# Tuning a minibinder against a Streptomyces primase/polymerase domain protein

The target was a Streptomyces protein annotated as containing a bifunctional DNA primase/polymerase N-terminal domain, and the sequence used may be just one domain of it. Its site combined an exposed strand edge, hydrophobic patches and polar loops. The binder was a 64-residue miniprotein.

Target sequence: MWQGSSASQWLASVSQDPPACRREWLLGLSGIVLLPAGRMWDVVIVPEPLGLRVAGVLEELPLLRPGPVLWDAQRCQVGFFVSPGTSARCRCTGVRCVGDGAWITAPAPQRRWGPLRWLISPDGSGTLNRSEVLADTLHRAAGRPVLALERDPRYC

Starting binder: MAPIFEFDNADDLIQRLAEYVDEFSAFIVVRYNDKNSSDAERRRFERVAQRVLRAYQRRRRRRR

Modelled complex:
């Protein structure tokens, strides 16, 4: 019970009005809020078939806890929440990495049903998908590189 | 992959949300024209867009 409150607090913390976000998730009919990317996380947006496969692989990794994964079934896209700054140091083919300037329409962290839902819910810990692990997993699942990361931060 | 919705600024997004009530997306990109105003514009965008989203969801539910 308390863990759901911690997840809501963490997810809403990027908003200018976190209590309003939590109220909308709890009491609002829409159950969604807009949250800005680029401050505490960036998002890698992946076509649905690839994204669903990769999310499944990430959940199976025995020594690594995955970060949040959001599924927009209406638009057939999956978003993987990664460390902030990933978008500045990546090159993408067939996927997109976004940070500052992007906004994520997010349901309550416990929403695992409906057309906009979490495949892997935020748990309140702040754990994110590791960008290097995600890039490797995407590469293996796609059979080609789709997300390349710069290793020298001076040139990100 | 379906295109990500991209907008030139927050006013453009707010205006077009009213036009595309059934095309809502989880991933929205907004380009800001002035770096100094980007935080203020983000706060305004978040406030106004939340109200638009709330109104949209109410209309959709009532039409059902």
């Amino acid at each position: 019970m308390w863990q759901g409150s911690s997840a809501s607090q963490w997810l809403a913390s990027v908003s200018q009005d976190p209590p309003a976000c939590r109220r909308e998730w709890l009491l609002g009919l829409s159950g969604i809020v807009l949250l800005p990317a680029g401050r505490m996380w960036d998002v890698v947006i992946v076509p649905e078939p690839l994204g669903l496969r990769v999310a499944g692989v990430l959940e199976e990794l025995p020594l690594l806890r995955p970060g949040p994964v959001l599924w927009d079934a209406q638009r057939c896209q999956v978003g993987f929440f990664v460390s902030p700054g990933t978008s500045a140091r990546c090159r993408c083919t067939g996927v997109r990495c976004v940070g500052d300037g992007a906004w994520i329409t997010a349901p309550a962290p416990q929403r695992r049903w409906g057309p906009l839902r979490w495949l892997i819910s935020p748990d309140g810990s702040g754990t994110l998908n590791r960008s290097e692990v995600l890039a490797d997993t995407l590469h293996r699942a796609a059979g080609r590189p789709v997300l390349a990361l710069e290793r020298d931060p001076r040139y990100c | 992959m379906a295109p990500i919705f991209e907008f030139d600024n927050a006013d453009d997004l707010i205006q077009r949300l009213a036009e595309y009530v059934d095309e809502f997306s989880a991933f929205i990109v907004v380009r800001y024209n002035d770096k100094n105003s980007s935080d203020a514009e983000r706060r305004r965008f978040e406030r106004v867009a939340q109200r638009v989203l709330r109104a949209y969801q109410r209309r959709r539910r009532r039409r059902r």

All structures and binding changes here were computed, not measured. Each mutant was built on the running best and compared with it. Residues belong to the binder unless marked as the target's.

## Helix 2 and the loop before strand 2

Introducing A26S+F45R was predicted to lower binding sharply, and the mutant was discarded. Loop residue Ala26 had only grazed the target, while Phe45 in helix 2 had rested on target Trp103. Trading that aromatic contact for a charge may have hurt, but no reliable complex emerged, and the swaps could not be judged separately.

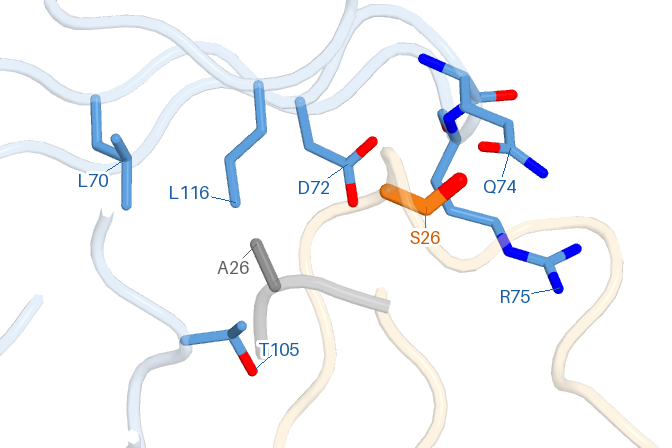
A26S laid onto the earlier pose near target Asp72, Thr105 and Leu116, with the old side chain gray, the new one orange and target residues blue. Each close-up shows one of several predicted models, with close polar atoms joined by dashes; the text follows the consensus of the predictions, so the two can differ.

As a variant of the running best, Q50N was a stronger predicted binder and took its place. Gln50 in helix 2 had touched target Val33 and Leu34 and hydrogen-bonded to the latter's backbone. Asn, one carbon shorter, kept both interactions with target Leu34. Perhaps it made the same hydrogen bond with less flexibility to surrender.

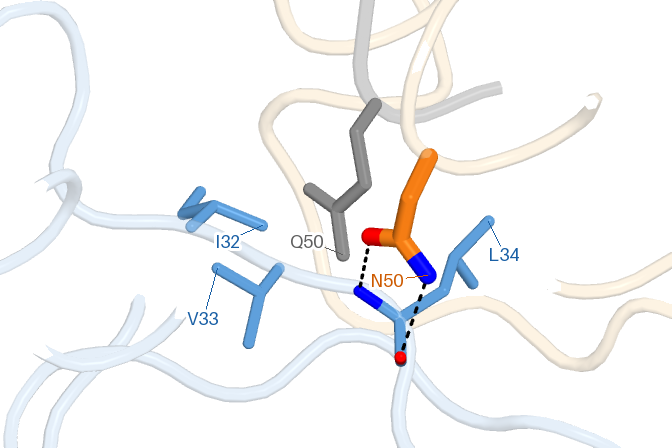
Q50N beside target Ile32, Val33 and Leu34.

In this binder, L53F reduced predicted binding and was dropped. Leu53, a turn further along, had nestled against target Ile32, Val33 and Leu34. The ring lost target Val33 and reached target Thr105, while Val30 came off target Leu34. A rigid aromatic probably fitted this aliphatic patch less well.

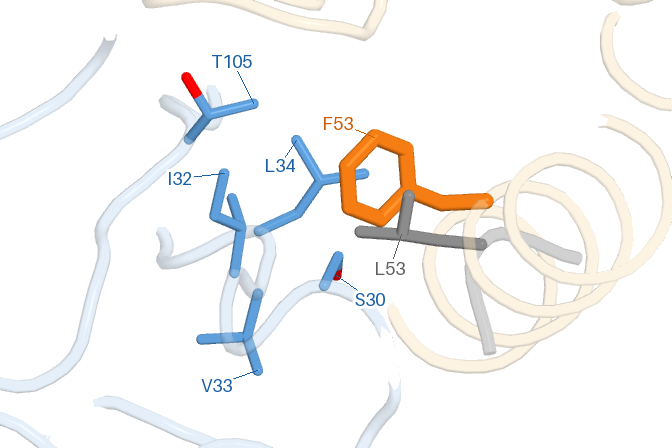
L53F among target Ile32, Val33, Leu34 and Thr105.

Y56A roughly matched the running best in predicted binding and was not kept. Neither Tyr nor Ala at this helix 2 position touched the target consistently, which likely explains why removing a whole ring mattered so little.

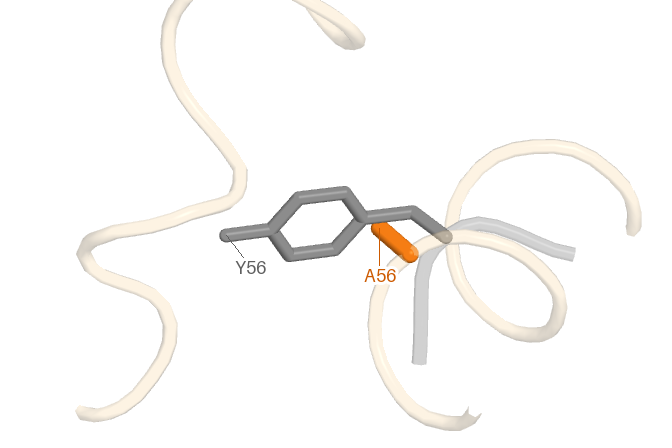
Y56A, with no target residue close enough to draw.

## The loop, strand 2 and the N-terminus

With F27L+I28V, the modelled binder held the target more firmly and became the running best. In the loop, Phe27 had spread across target Ile45, Leu70, Asp72, Gly79, Ile104 and Leu116. Leu covered less, keeping target Ile45, Asp72 and Ile104, but added a backbone hydrogen bond to target Gln77. Val28 preserved Ile28's strand pairing with target Thr105, and Phe24 gained packing on target Leu34 and Thr105. The smaller pair may have let this segment seat better.

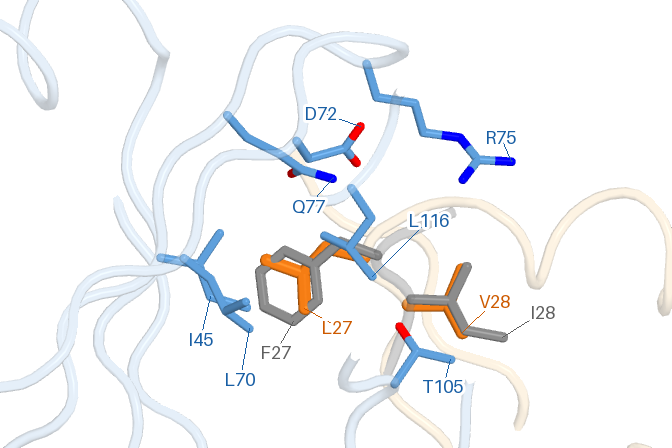
F27L+I28V near target Ile45, Asp72, Gln77 and Thr105.

Introducing M1G+V30P+R61A was predicted to weaken binding severely and gave no trustworthy pose, so it was discarded. Met1 had lain against target Val95 and Arg96, Val30 in strand 2 had paired with the backbone of target Trp103, and Arg61 in helix 2 had formed a salt bridge with target Glu24. Proline lacks an amide hydrogen for strand pairing, making it a plausible but unproven culprit.

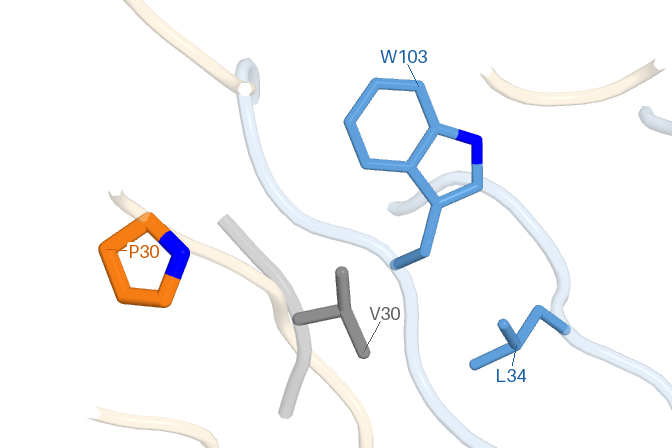
V30P laid onto the earlier pose beside target Leu34 and Trp103.

As a variant of the running best, A2L+A26G+V30A was a much weaker predicted binder and was rejected. Leu2 still touched target Ile45 but lost Ala2's backbone hydrogen bonds to target Gln77 and Arg96. Gly26 gave up packing on target Gln74 and Arg75, and Ala30 no longer reached target Leu34. Both truncations kept their backbone bonds, suggesting that side-chain packing mattered too.

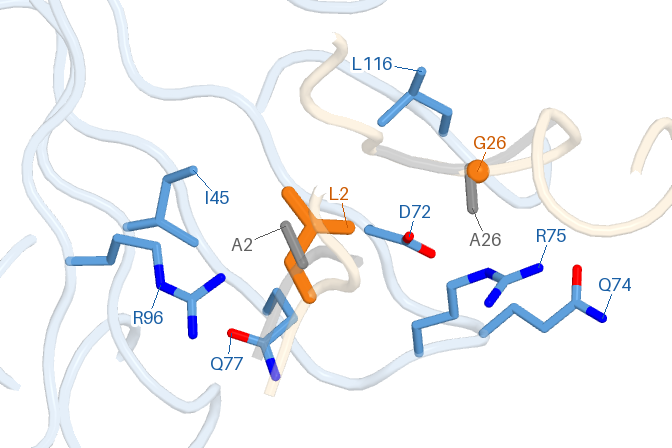
A26G and A2L near target Ile45, Gln74, Arg75 and Arg96.

In this binder, M1W+E23D+Y32E reduced predicted binding and was dropped. Trp1 covered more target surface than Met, and Asp23 in helix 1 kept the salt bridge to target Arg75 while adding a hydrogen bond to target Gln74. However, Glu32 in strand 2 lost Tyr32's packing on target Trp103, and Ala2, Pro3 and Phe24 lost contacts. A carboxylate was probably a poor neighbour for that indole.

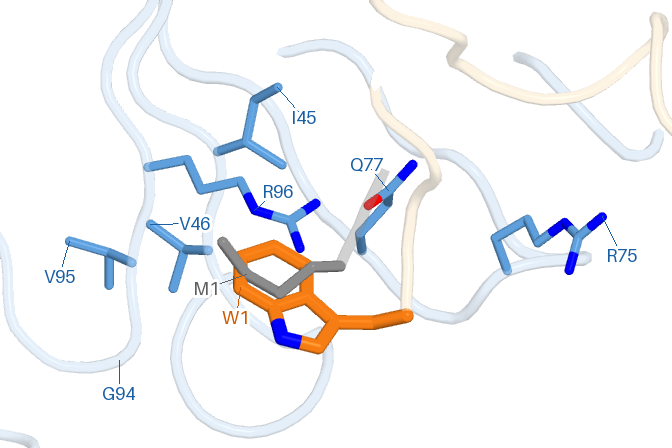
M1W beside target Ile45, Val46, Val95 and Arg96.

M1H+Y32L+R43Q outperformed the running best in predicted binding and replaced it. His1 exchanged Met's packing for a backbone hydrogen bond to target Gln77. Leu32 retained both of Tyr's roles, pairing with target Gly101 and leaning on target Trp103. In helix 2, Gln43 only brushed target Gln16, where Arg had packed. These contacts did not clearly explain the gain.

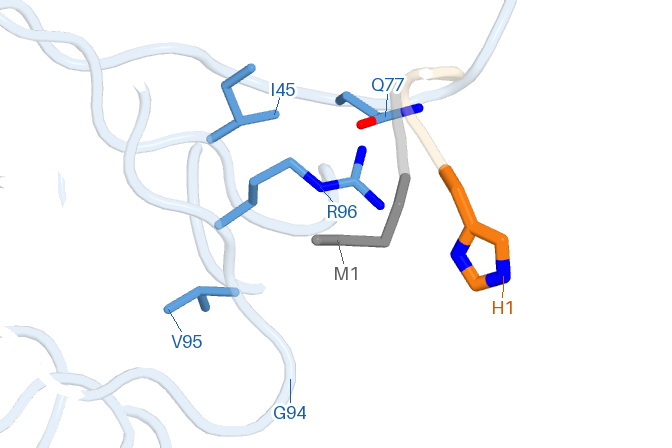
M1H near target Gln77, Val95 and Arg96.

With H1G+S25G, the modelled binder held the target about as firmly, and the running best stayed. His1's hydrogen bond to target Gln77 disappeared, as did the one from Ser25 in helix 1 to target Gln74. Glu23 gained a backbone bond to target Arg75. The lost bonds seemed dispensable, or else were compensated.

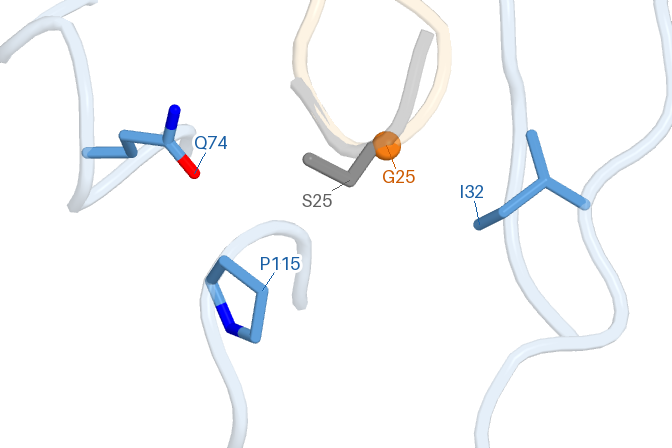
S25G near target Gln74 and Pro115.

Introducing A2L+Q43A was predicted to raise binding, and both swaps were carried forward. Leu2 packed against target Ile45 and Arg96 in place of Ala's backbone bonds, and Ala43 settled onto target Gln16, which Gln had only brushed. Glu23 and Leu27 gained backbone bonds to target Arg75. Since A2L was tolerated here, its earlier companions A26G and V30A became the likelier causes of that loss.

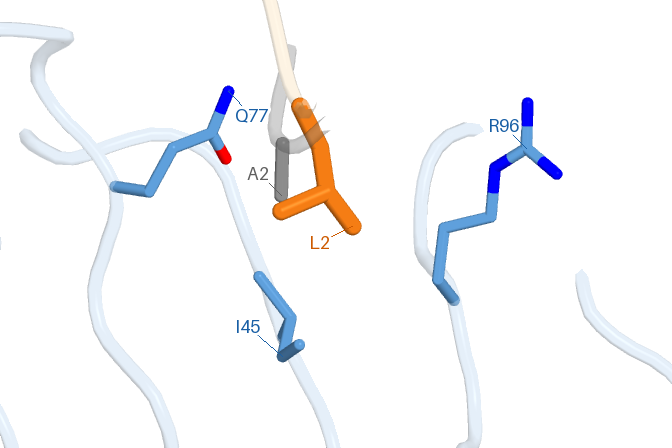
A2L beside target Ile45, Gln77 and Arg96.

## The far end of helix 2 and the strand edge

As a variant of the running best, H1G+Q57L was a far weaker predicted binder and was rejected. Position 1 went from marginal contact to nothing steady. Gln57 in helix 2 had hydrogen-bonded to the backbone of target Ile32, whereas Leu merely rested on target Ser30. Ile4 and Phe24 also lost packing. H1G had been tolerated before, so the missing amide at 57 was the likelier problem.

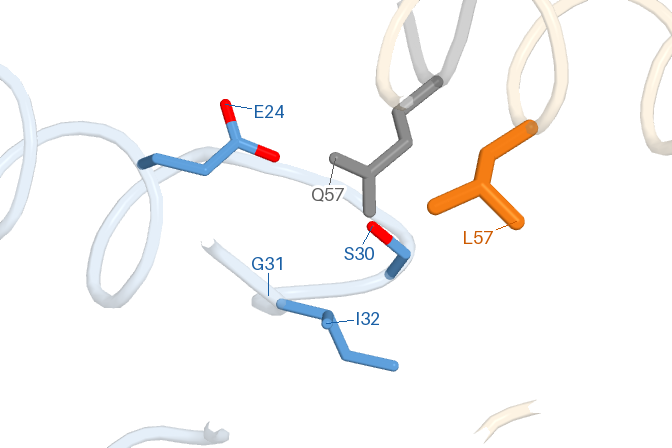
Q57L near target Ser30, Gly31 and Ile32.

In this binder, L27I+A43L greatly reduced predicted binding and was dropped. Ile27 picked up target Leu70, Gln77 and Ile104 but left target Ile45, and both it and Glu23 lost their backbone bonds to target Arg75. Leu43 stayed on target Gln16 and added a backbone bond there. Branching next to the backbone may have distorted the loop, though the extra bulk at 43 could also have contributed.

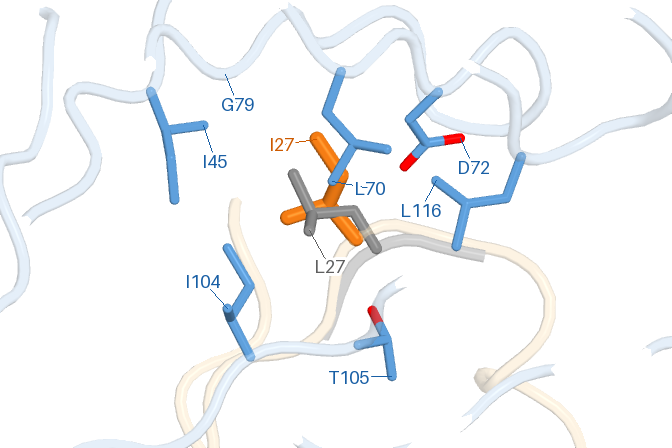
L27I among target Ile45, Leu70, Asp72 and Ile104.

P3W+V28E fell far below the running best in predicted binding and was discarded. Near the N-terminus, Trp3 touched target Arg75 as Pro had. Glu28 kept the pairing with target Thr105 and added a salt bridge to target Arg75, while Leu27 lost its backbone bond to that arginine. The new charge may have drawn it away from the loop, and glutamate also favors strands less than valine does.

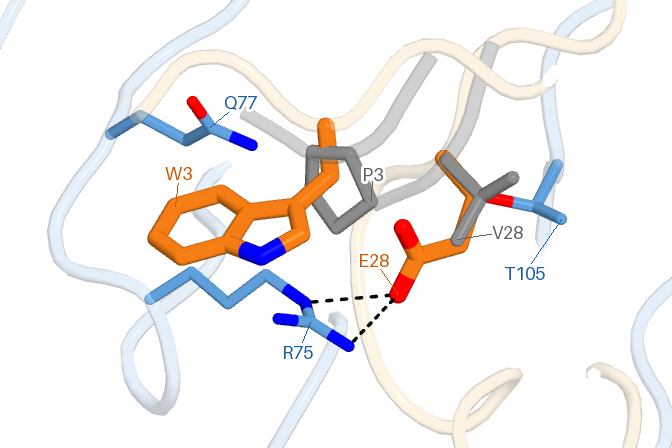
V28E and P3W around target Arg75, Gln77 and Thr105.

With L27Y+L53F+R61N, the modelled binder held the target much less firmly, so none of these swaps was kept. Tyr27 touched more of the target than Leu but lost the backbone bond to target Arg75. Phe53, already unfavorable alone, left target Val33 and Leu34 for target Ile32 and Thr105. Asn61 gave up the salt bridge to target Glu24, and Phe24 and Gln57 lost their contacts. The damage may well have been shared.

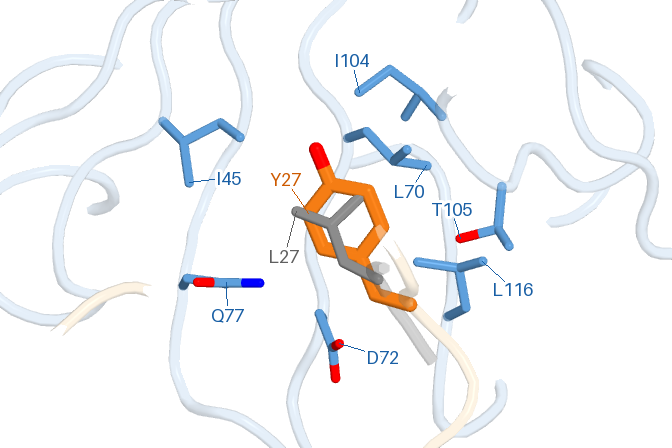
L27Y among target Ile45, Leu70, Asp72, Ile104 and Leu116.

Introducing V30L+Q57L+R61M was predicted to lower binding steeply, and the running best stood. Leu30 kept Val's contacts with target Leu34 and Trp103. Leu57 again could not hydrogen-bond to target Ile32, and Met61 replaced the salt bridge to target Glu24 with packing on target Leu29. This end of the helix seemed to need its polar partners.

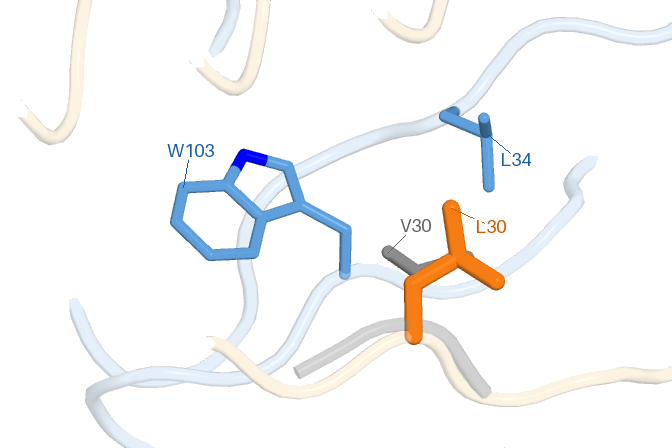
V30L beside target Leu34 and Trp103.

As a variant of the running best, L27F+V28M was a much weaker predicted binder and was rejected. Phe27 regained a broad footprint but lacked Leu's backbone bond to target Arg75. Met28 remained paired with target Thr105 and also packed against it, while Phe24 lost target Leu34 and Thr105. This mirrored F27L+I28V and suggested that bulk here crowded out neighbouring contacts.

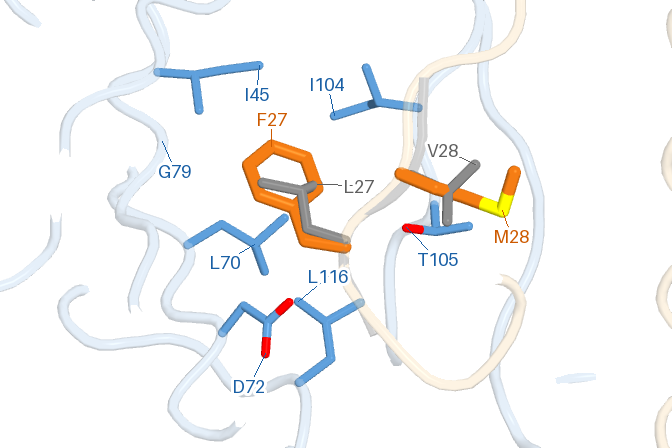
L27F and V28M near target Ile45, Asp72, Ile104 and Thr105.

In this binder, L32P sharply reduced predicted binding and was dropped. Proline still touched target Trp103, but the backbone hydrogen bond to target Gly101 vanished, as expected for a residue without an amide hydrogen. Phe24 also lost target Leu34, and Glu23 and Leu27 lost their backbone bonds to target Arg75. Breaking the end of the strand pairing apparently unsettled the wider interface.

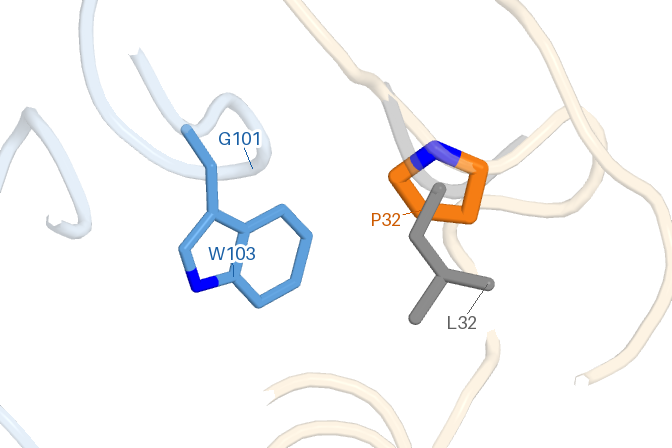
L32P beside target Gly101 and Trp103.

## What this target wants from a binder

The best design overall came from the A2L+Q43A mutant and differed from the start by M1H+A2L+F27L+I28V+Y32L+R43A+Q50N. It was predicted to bind far better than the start, with a confidently modelled interface.

Final binder: HLPIFEFDNADDLIQRLAEYVDEFSALVVVRLNDKNSSDAERARFERVANRVLRAYQRRRRRRR

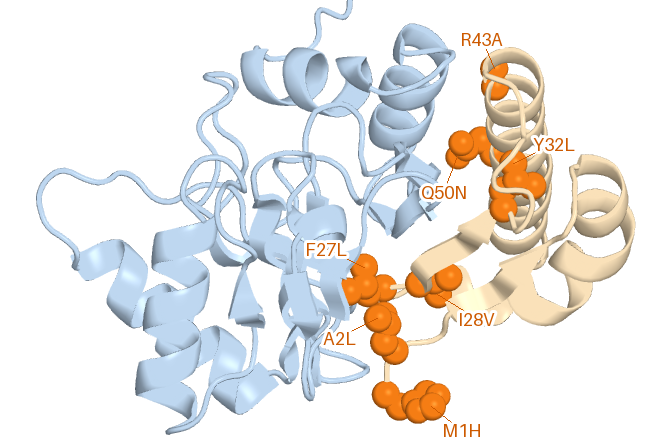
The final complex, with the target pale blue, the binder pale orange and side chains that differ from the start as orange spheres.

The predictions favored an unbroken strand, with positions 28, 30 and 32 pairing to target Thr105, Trp103 and Gly101. Val, Val and Leu suited those positions, and proline was something to avoid. In the loop they favored Ala26 and Leu27 over Ile or an aromatic at 27, with backbone bonds to target Asp72 and Arg75. Nearby, Phe24 rested on target Leu34 and Thr105, and Leu2 on target Ile45 and Arg96.

Along helix 2, the favored pattern was a small residue at 43, Phe45 against target Trp103, a short amide at 50 and Leu rather than Phe at 53. Gln57 and Arg61 supplied polar links to the target's Ile32 backbone and Glu24, and mutants that removed either fared poorly in the models. Positions 1, 25 and 56 looked more forgiving.

Most of these preferences came from combined swaps, so the evidence was firmest for Asn50, Leu53 and avoiding Pro32. Across the site, the predictions favored side chains that preserved hydrogen bonds and neighbouring packing over bulkier ones that simply touched more of the target.